Scientist: This site asks two things of a binder at once. Much of it is greasy, with isoleucine, leucine, methionine and valine side chains that favor apolar partners. Around that lie an acidic residue, basic residues and stretches of backbone, which cost binding if they lose water and get no polar partner in return. The target is a nucleotidyl transferase AbiEii/AbiGii toxin family protein from Bacteria, and the binder is a nanobody. Both are numbered straight along the chain shown, not by an antibody scheme.
Target sequence: MTLNYSKHKAILLQMLKDIYSDPVLAINLGFKGGTAAMLFYDLNRNSVDLDFDLLDGTKGSEVFEKLQKITANYGKVTESRIKRFNLFNVISYATGEPKIKVEVNRRNFGSRYEMKTIFGISMLVMVPEDMFAHKLMAKFVKL
Starting nanobody: EVQLVESGGGVVQPGGSLRLSCVASRITSPLIIMAWYRQTPGNQRDWLATIIINGISAYADSVKGRFTVSRDNAKNTVYLQMNSLRPEDTALYYCRDRQYNYWGQGTLVTVSS

Structure prediction before any mutation:
């Protein structure tokens, strides 16, 4: 899997390009999480998913439908859900490879974003200070 | 704190055009995500358009094709070009910094004969 890491990463990058080429998704999604840290801050080399914040809470359904269509181009959708606090699509692009979860957080924590570009893809990306703060909170949350 | 001041509102006949401006001052960081809203009496503010710092924008269906948002980053100004105005476009128009949640005071647009 990490030896096919370049293939998995290429799929993630192509998905990001498709996502941020859609104007509705581009204005409403803030890219965050392990893959954002890996791509922009070189902090995590094992991330396999895409994580976003929903920047306008009234746009959840439209964002979900657009993400569902984009993710379906990459393989079989094995799970697709809209929930109160998140929405996500899970796809399988090859048997035996890790699935990709494309998840959007619907909560508004007042996080900050900046415009970042990688491989010709321009994205709103959570600032590293806020990503670190969210990582600390995740470690302290009890379920 | 950032101050947002809208201008360019006024009275116009149906079918006419107006260009609104939103000038930001007291800026300590770039204006990443800016948006236009409007409000009629007794109603909540309706989203119209959003524009991010690289110029990518999207519109509410009610104004798509008639309204255009643009920005001049050197002037810290966002514009709303409103064409083919209708009486139902009569409202108080606000700009908003989506990242820090600052609002302007609004500029009034009246569309009537």
């Amino acid at each position: 899997m990490t030896l096919n890491y370049s293939k998995h990463k290429a799929i993630l990058l192509q998905m990001l390009k498709d996502i941020y080429s859609d104007p509705v998704l581009a204005i409403n999604l803030g890219f965050k999480g392990g893959t954002a840290a890996m791509l922009f801050y070189d902090l995590n080399r094992n991330s396999v998913d895409l994580d976003f914040d929903l920047l306008d809470g009234t746009k959840g359904s439209e964002v979900f439908e657009k993400l569902q269509k984009i993710t379906a181009n990459y393989g079989k959708v094995t799970e697709s859900r809209i929930k109160r606090f998140n929405l996500f699509n899970v796809i399988s692009y090859a048997t035996g490879e890790p699935k990709i979860k494309v998840e959007v957080n619907r909560r508004n924590f007042g996080s900050r974003y900046e415009m970042k570009t990688i491989f010709g893809i321009s994205m709103l990306v959570m600032v590293p200070e806020d990503m670190f703060a969210h990582k600390l909170m995740a470690k302290f949350v009890k379920l | 704190e950032v101050q947002l001041v809208e201008s360019g509102g006024g009275v116009v006949q149906p079918g006419g055009s107006l260009r609104l401006s939103c000038v930001a001052s007291r800026i300590t960081s770039p204006l990443i995500i800016m948006a236009w809203y409007r409000q009629t009496p007794g109603n909540q503010r309706d989203w119209l358009a959003t524009i991010i710092i690289n110029g990518i924008s999207a519109y509410a269906d009610s104004v798509k094709g008639r309204f255009t948002v643009s920005r001049d980053n050197a002037k810290n100004t966002v514009y709303l070009q409103m064409n083919s105005l209708r009486p139902e476009d009569t409202a108080l128009y606000y700009c908003r910094d989506r990242q820090y949640n600052y609002w302007g005071q609004g500029t009034l647009v009246t569309v009537s004969s």

Colleague: Nothing here is measured. The complexes are predicted structures, and each binding effect is a judgement from those models and how their interfaces score. In the starting model, CDR2 covers target Ile27 and Met115, CDR1 reaches target Leu124, and CDR3 sits by target Leu55, Asp56 and Arg112. The starting design is the first incumbent.

Scientist: The first trial pairs T50M in CDR2 with Q99M in CDR3, so two polar side chains become long, apolar ones. What happens?

Colleague: A large predicted loss, so the incumbent stays. Thr50 rests on target Ile27, while Gln99 lies against target Arg112 and hydrogen-bonds to the backbone of target Tyr113. With both Met residues in place, the model finds no dependable way to dock, so their contacts can't be read. Met is much bulkier than Thr, so crowding near Ile27 is one possible reason, but the trial doesn't separate the two swaps.

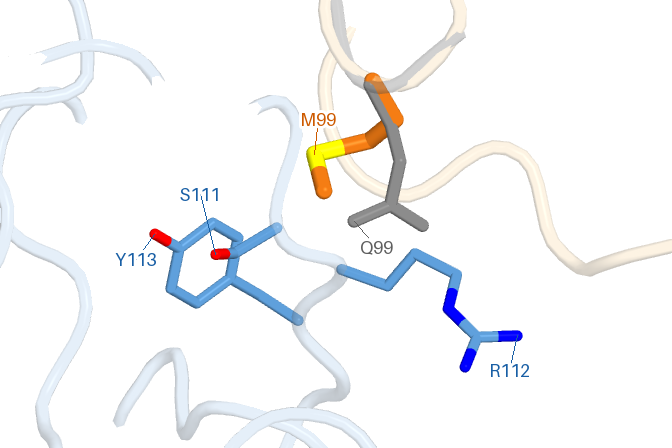
Q99M laid onto the earlier design's pose, with the old side chain in gray, the new one in orange and target residues Ser111, Arg112 and Tyr113 in blue. Each close-up shows one of several predicted models, with close polar atoms joined by dashes; the discussion ignores those that don't recur across predictions.

Scientist: Next come two neighbors in CDR1, I32L and I33R. One keeps the greasy character and the other brings in a positive charge. How does the pair score?

Colleague: It is superior by the score, and it becomes the incumbent. Ile32 only grazes target Tyr113 and Leu124, whereas Leu32 sits firmly against both. Ile33 packs on Leu124. Arg33 keeps that contact, adds Leu55, and hydrogen-bonds to the backbone of target Ile27 and Leu55. Arg98 and Gln99 each lose a backbone hydrogen bond, so the gain isn't free. Arg probably suits this spot because it is long and partly greasy, with a polar end.

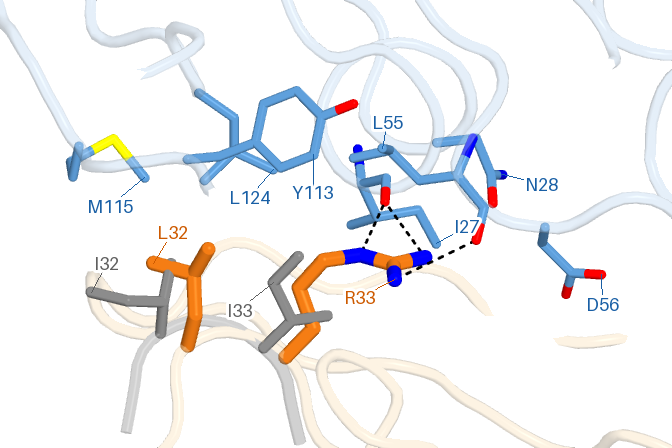
I33R and I32L, with target residues Ile27, Asn28, Leu55, Asp56, Tyr113, Met115 and Leu124.

Scientist: Does position 33 need that Arg? This trial makes it R33V, along with I56V in CDR2.

Colleague: Computed binding goes down sharply, and the incumbent holds. Arg33's hydrogen bonds to Ile27 and Leu55 disappear, and Val33 just brushes target Leu124. Val56 still covers target Pro23, as Ile56 does. Arg98 swaps its salt bridge with target Asp56 for a hydrogen bond to the backbone of Ile27. The likeliest reason is that Val is too short and too apolar to replace Arg33, though I56V came along with it.

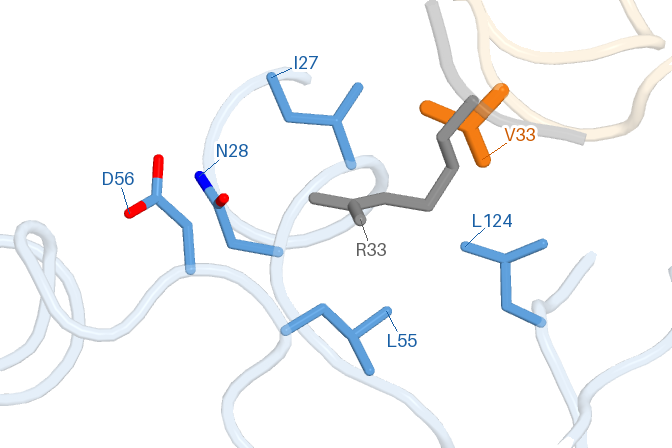
R33V, with target residues Ile27, Asn28, Leu55, Asp56 and Leu124.

Scientist: Ile is larger than Val. What about R33I, paired with N54G in CDR2?

Colleague: Inferior by the score, and by a wide margin. The incumbent is unchanged. Arg33 has its hydrogen bonds and its packing to lose, and Asn54 has its contact with target Met115. The variant doesn't settle into a trustworthy bound arrangement, so there are no new contacts to compare. Ile can't make Arg's side-chain hydrogen bonds, which may contribute, but Gly also strips position 54 of its side chain.

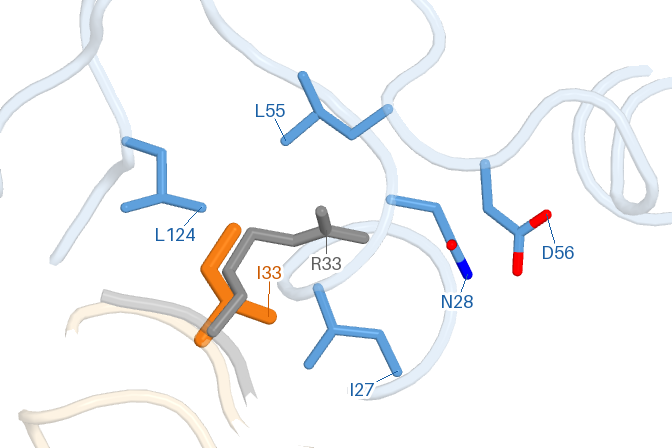
R33I, with target residues Ile27, Asn28, Leu55, Asp56 and Leu124.

Scientist: Then keep the charge: R33K, with S57R beside it in CDR2.

Colleague: Another large predicted loss, so nothing carries forward. Arg33 bonds to the backbone of Ile27 and Leu55, while Ser57 makes only light contact with target Pro23 and Ile27. The model can't place the new pair reliably. Lys matches Arg's charge but has fewer hydrogen-bonding groups, so charge alone may not be enough at 33. The bulky Arg57 could equally be to blame.

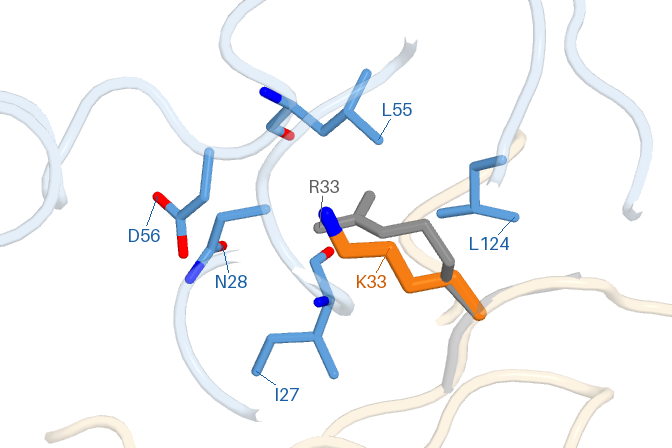
R33K laid onto the earlier design's pose, with target residues Ile27, Asn28, Leu55, Asp56 and Leu124.

Scientist: The next trial moves to L32P in CDR1 and N54D in CDR2. Does either loop tolerate it?

Colleague: Not as a pair: computed binding falls a long way, and the incumbent remains. Leu32 packs on target Tyr113 and Leu124, and Asn54 on Met115. Neither contact can be traced in the variant, whose docking is uncertain. Pro is stiff and may disturb the shape of CDR1, but N54D also puts a negative charge next to a greasy Met, and the two effects can't be split.

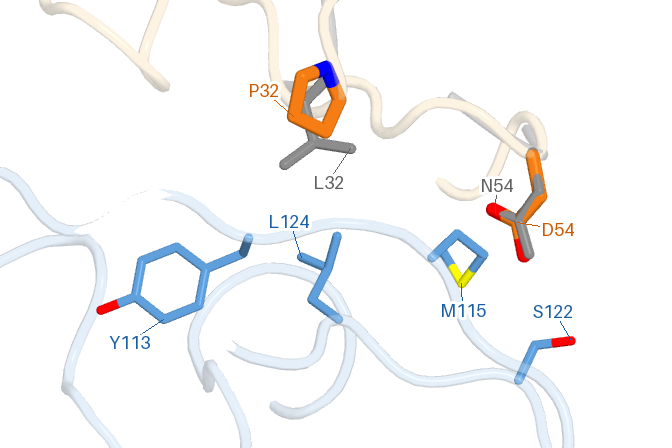
L32P and N54D, with target residues Tyr113, Met115, Ser122 and Leu124.

Scientist: Here is a gentler pair, both in CDR2 and both still greasy: I52V and I53L.

Colleague: A predicted loss, plain but not large, and the incumbent stays. Ile52 touches target Ile27, Met115 and Leu124. Val52 keeps the first two and lets go of Leu124. Leu53 has a weaker hold on Met115 than Ile53 does. Val is one carbon shorter than Ile, which plausibly explains the lost reach at 52.

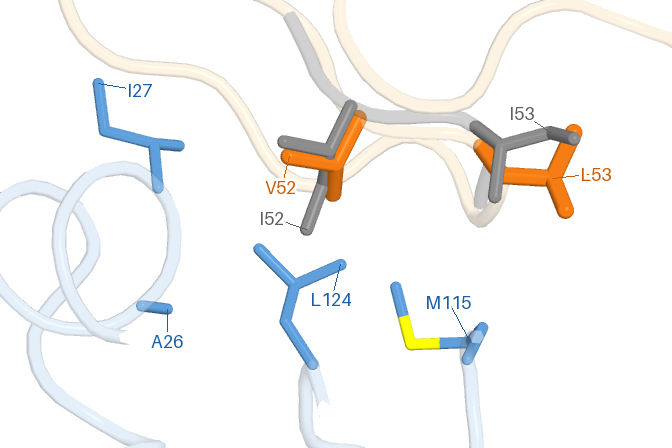
I52V and I53L, with target residues Ala26, Ile27, Met115 and Leu124.

Scientist: R33I comes back, this time with S57A. Does the different partner matter?

Colleague: The result is still inferior by the score, though less severely than when R33I came with N54G. The incumbent is kept. This time the model does dock. Ile33 packs on Leu124 but loses Leu55 and both backbone hydrogen bonds, while Arg98 picks up one to the backbone of Leu55. Ala57 grazes Pro23 and no longer reaches Ile27. It looks as if grease alone only half fills Arg33's role.

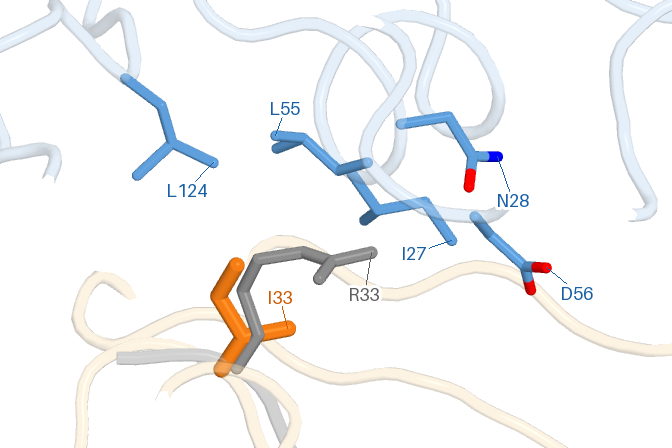
R33I, with target residues Ile27, Asn28, Leu55, Asp56 and Leu124.

Scientist: What if CDR2 gets bigger, with I53Y and S57I together?

Colleague: Computed binding drops heavily, and the incumbent survives. Ile53 packs on target Met115, and Ser57 lightly touches Pro23 and Ile27. With Tyr53 and Ile57 the bound pose is too unsure to read. Both side chains are larger than the ones they replace, so crowding is a fair guess, but which one causes it is unknown.

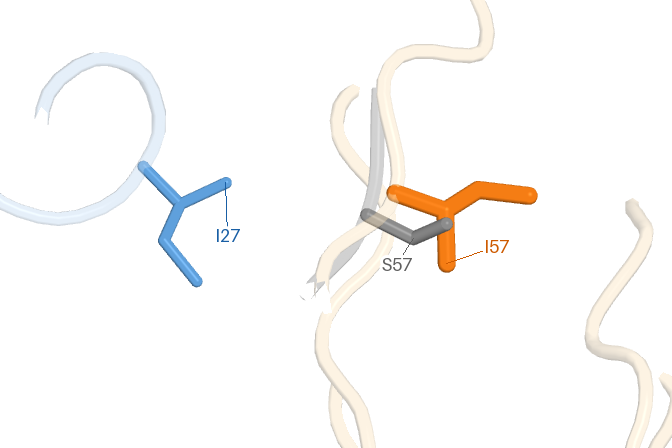
S57I, with target residue Ile27.

Scientist: Now N54V in CDR2 with R98N in CDR3. One swap removes polarity and the other removes a charge.

Colleague: This is a large predicted loss, and the incumbent doesn't change. Val54 still packs on Met115, much as Asn54 does, and Ile56 even gains target Ala26. At 98, Arg's salt bridge with target Asp56 goes, and Asn98 holds nothing steadily. The contacts therefore point toward R98N, perhaps because Asn is too short to reach Asp56, but they don't prove it.

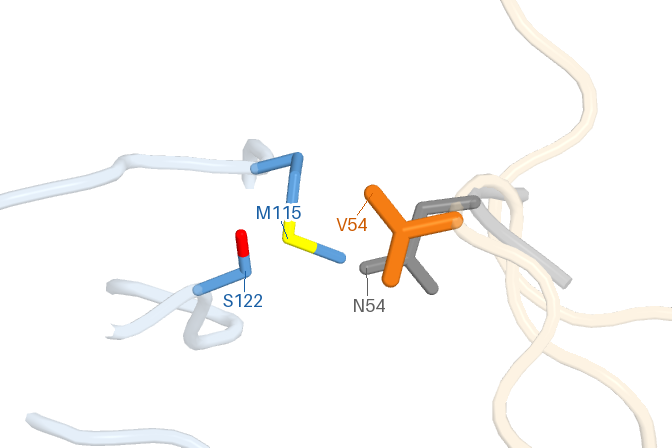
N54V, with target residues Met115 and Ser122.

Scientist: I53L returns with a new partner, I56V. Both were in trials that lost. Do they lose together?

Colleague: No, the pair is superior by the score and becomes the incumbent. Leu53 packs on Met115 as Ile53 does, and Val56 stays on Pro23. Elsewhere, Leu32 gains target Glu114, while Arg33 gives up its hydrogen bond to Ile27 and keeps the one to Leu55. Changes this small don't really explain the gain. They do show that neither swap is harmful in every setting.

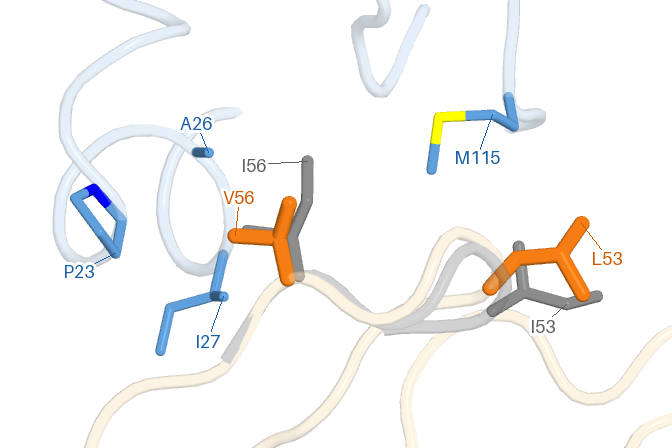
I56V and I53L, with target residues Pro23, Ala26, Ile27 and Met115.

Scientist: What if the greasy core turns polar, with L32N and I52Q?

Colleague: Computed binding goes down by a large amount, so the incumbent stands. Leu32 covers Tyr113, Glu114, Met115 and Leu124, and Ile52 covers Ile27 and Met115. The variant has no pose firm enough to show what replaces those contacts. Asn and Gln would have to shed water to sit against greasy side chains, a likely cost at either position.

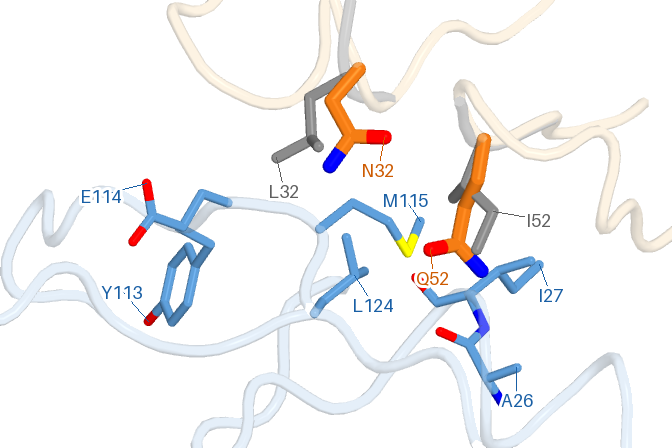
L32N and I52Q laid onto the earlier design's pose, with target residues Ala26, Ile27, Tyr113, Glu114, Met115 and Leu124.

Scientist: At the edge of CDR2, the next trial tries two ring-bearing side chains, V56H and S57Y.

Colleague: They are far inferior by the score, and the incumbent is retained. Val56 rests on Pro23, and Ser57 skims Pro23 and Ile27. Once both rings are in, the prediction loses confidence in how the partners meet. Two larger side chains side by side may be too much for this edge, though the trial can't assign the blame.

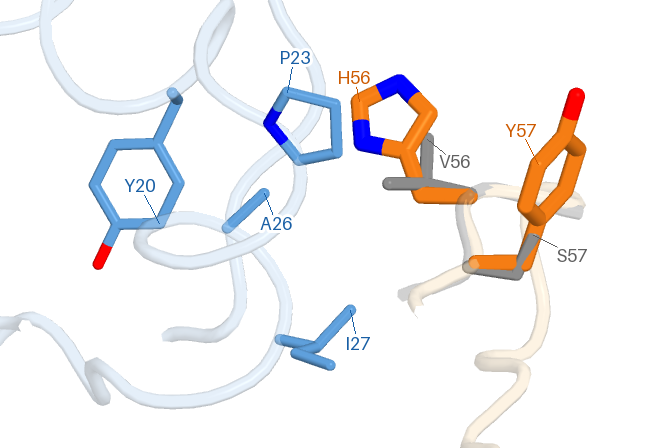
V56H and S57Y, with target residues Tyr20, Pro23, Ala26 and Ile27.

Scientist: Here both Arg residues become Lys: R33K and R98K. The charge is fully conserved. Is that enough?

Colleague: It isn't; the predicted loss is large and the incumbent stays put. Arg33 and Arg98 both hydrogen-bond to the backbone of Leu55, and Arg98 also forms a salt bridge with Asp56. None of this can be confirmed for the Lys pair, because its docking is unreliable. As before, Lys offers fewer hydrogen-bonding groups than Arg, which may matter here.

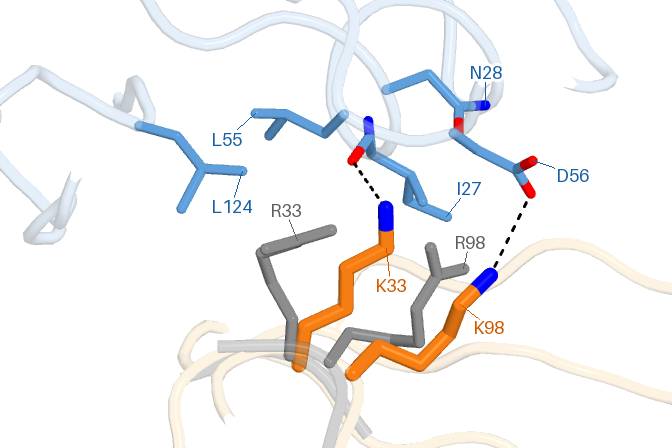
R33K and R98K, with target residues Ile27, Asn28, Leu55, Asp56 and Leu124.

Scientist: And large aromatics in the middle, R33W with I52F?

Colleague: Computed binding falls steeply, so the incumbent is untouched. Arg33's hydrogen bond to Leu55 and its packing on Leu55 and Leu124 are at stake, as is Ile52's grip on Ile27 and Met115. The model gives no clear bound state for the variant. Trp has no charge to replace Arg's, and Phe is bulkier than Ile. Either could hurt.

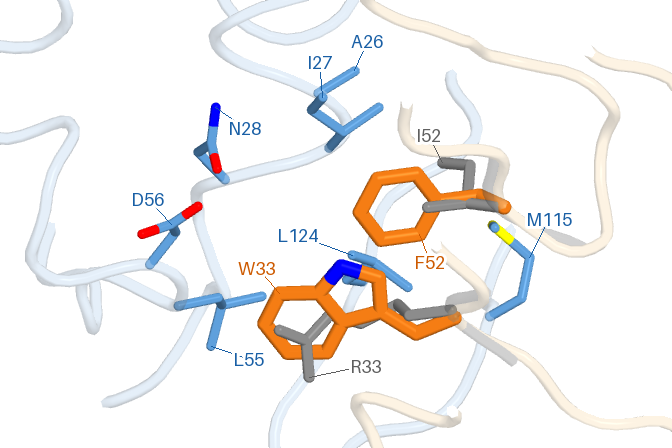
R33W and I52F laid onto the earlier design's pose, with target residues Ala26, Ile27, Asn28, Leu55, Asp56, Met115 and Leu124.

Scientist: The next trial stays in CDR3, with R98M and N101D. One charge goes and an opposite one arrives.

Colleague: A predicted gain, and the pair becomes the incumbent. Arg98's salt bridge with Asp56 and its hydrogen bond to Leu55 are gone, yet Met98 still packs on Asp56. Residue 101 has no lasting contact with the target before or after. Ala58 gains Pro23. These contacts don't account for the improvement. They do suggest that the salt bridge is dispensable here.

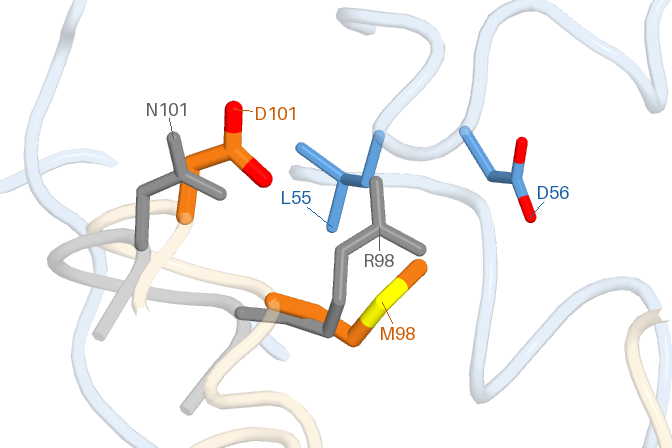
R98M and N101D, with target residues Leu55 and Asp56.

Scientist: So where does the series end?

Colleague: With that last incumbent, the best design overall. It is far superior to the start by the score, and its predicted interface is confident.
Final nanobody: EVQLVESGGGVVQPGGSLRLSCVASRITSPLLRMAWYRQTPGNQRDWLATIILNGVSAYADSVKGRFTVSRDNAKNTVYLQMNSLRPEDTALYYCRDMQYDYWGQGTLVTVSS

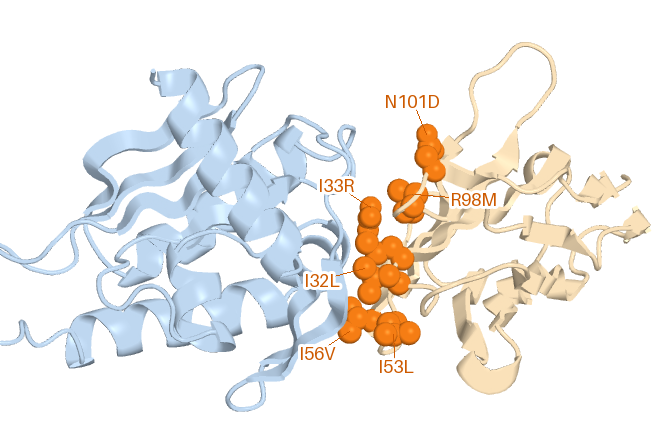
The whole final complex, with the target in pale blue, the binder in pale orange and the side chains that differ from the start as orange spheres.

Scientist: What does this target want from a binder, then?

Colleague: The predictions favor a greasy center with one well-placed Arg. On the binder, Leu32 covers target Tyr113, Glu114 and Leu124, and the Pro and Asn swaps there both sit in losing pairs. Arg33 spans Leu55 and Leu124 and bonds to Leu55's backbone. Val, Ile, Lys and Trp all lose in its place, always with a companion swap.

In CDR2, position 52 favors Ile, which reaches Ile27, Met115 and Leu124; Val, Gln and Phe all appear in losing pairs. Position 53 takes Ile or Leu against Met115, and 56 a small greasy residue against Pro23. Keeping Asn54 and Ser57 is the cautious choice, since every trial that changes them loses, though none isolates them. Thr50 on Ile27, Ala58 on Pro23, Val24 and Ile27, and Trp47 on Lys59 complete the surface; 47 and 58 are never varied.

Position 98 seems to need a side chain that stays on Asp56, and Met does so without a charge. The things to avoid are polar side chains in the greasy center, extra bulk along CDR2, and the assumption that Lys can stand in for Arg33.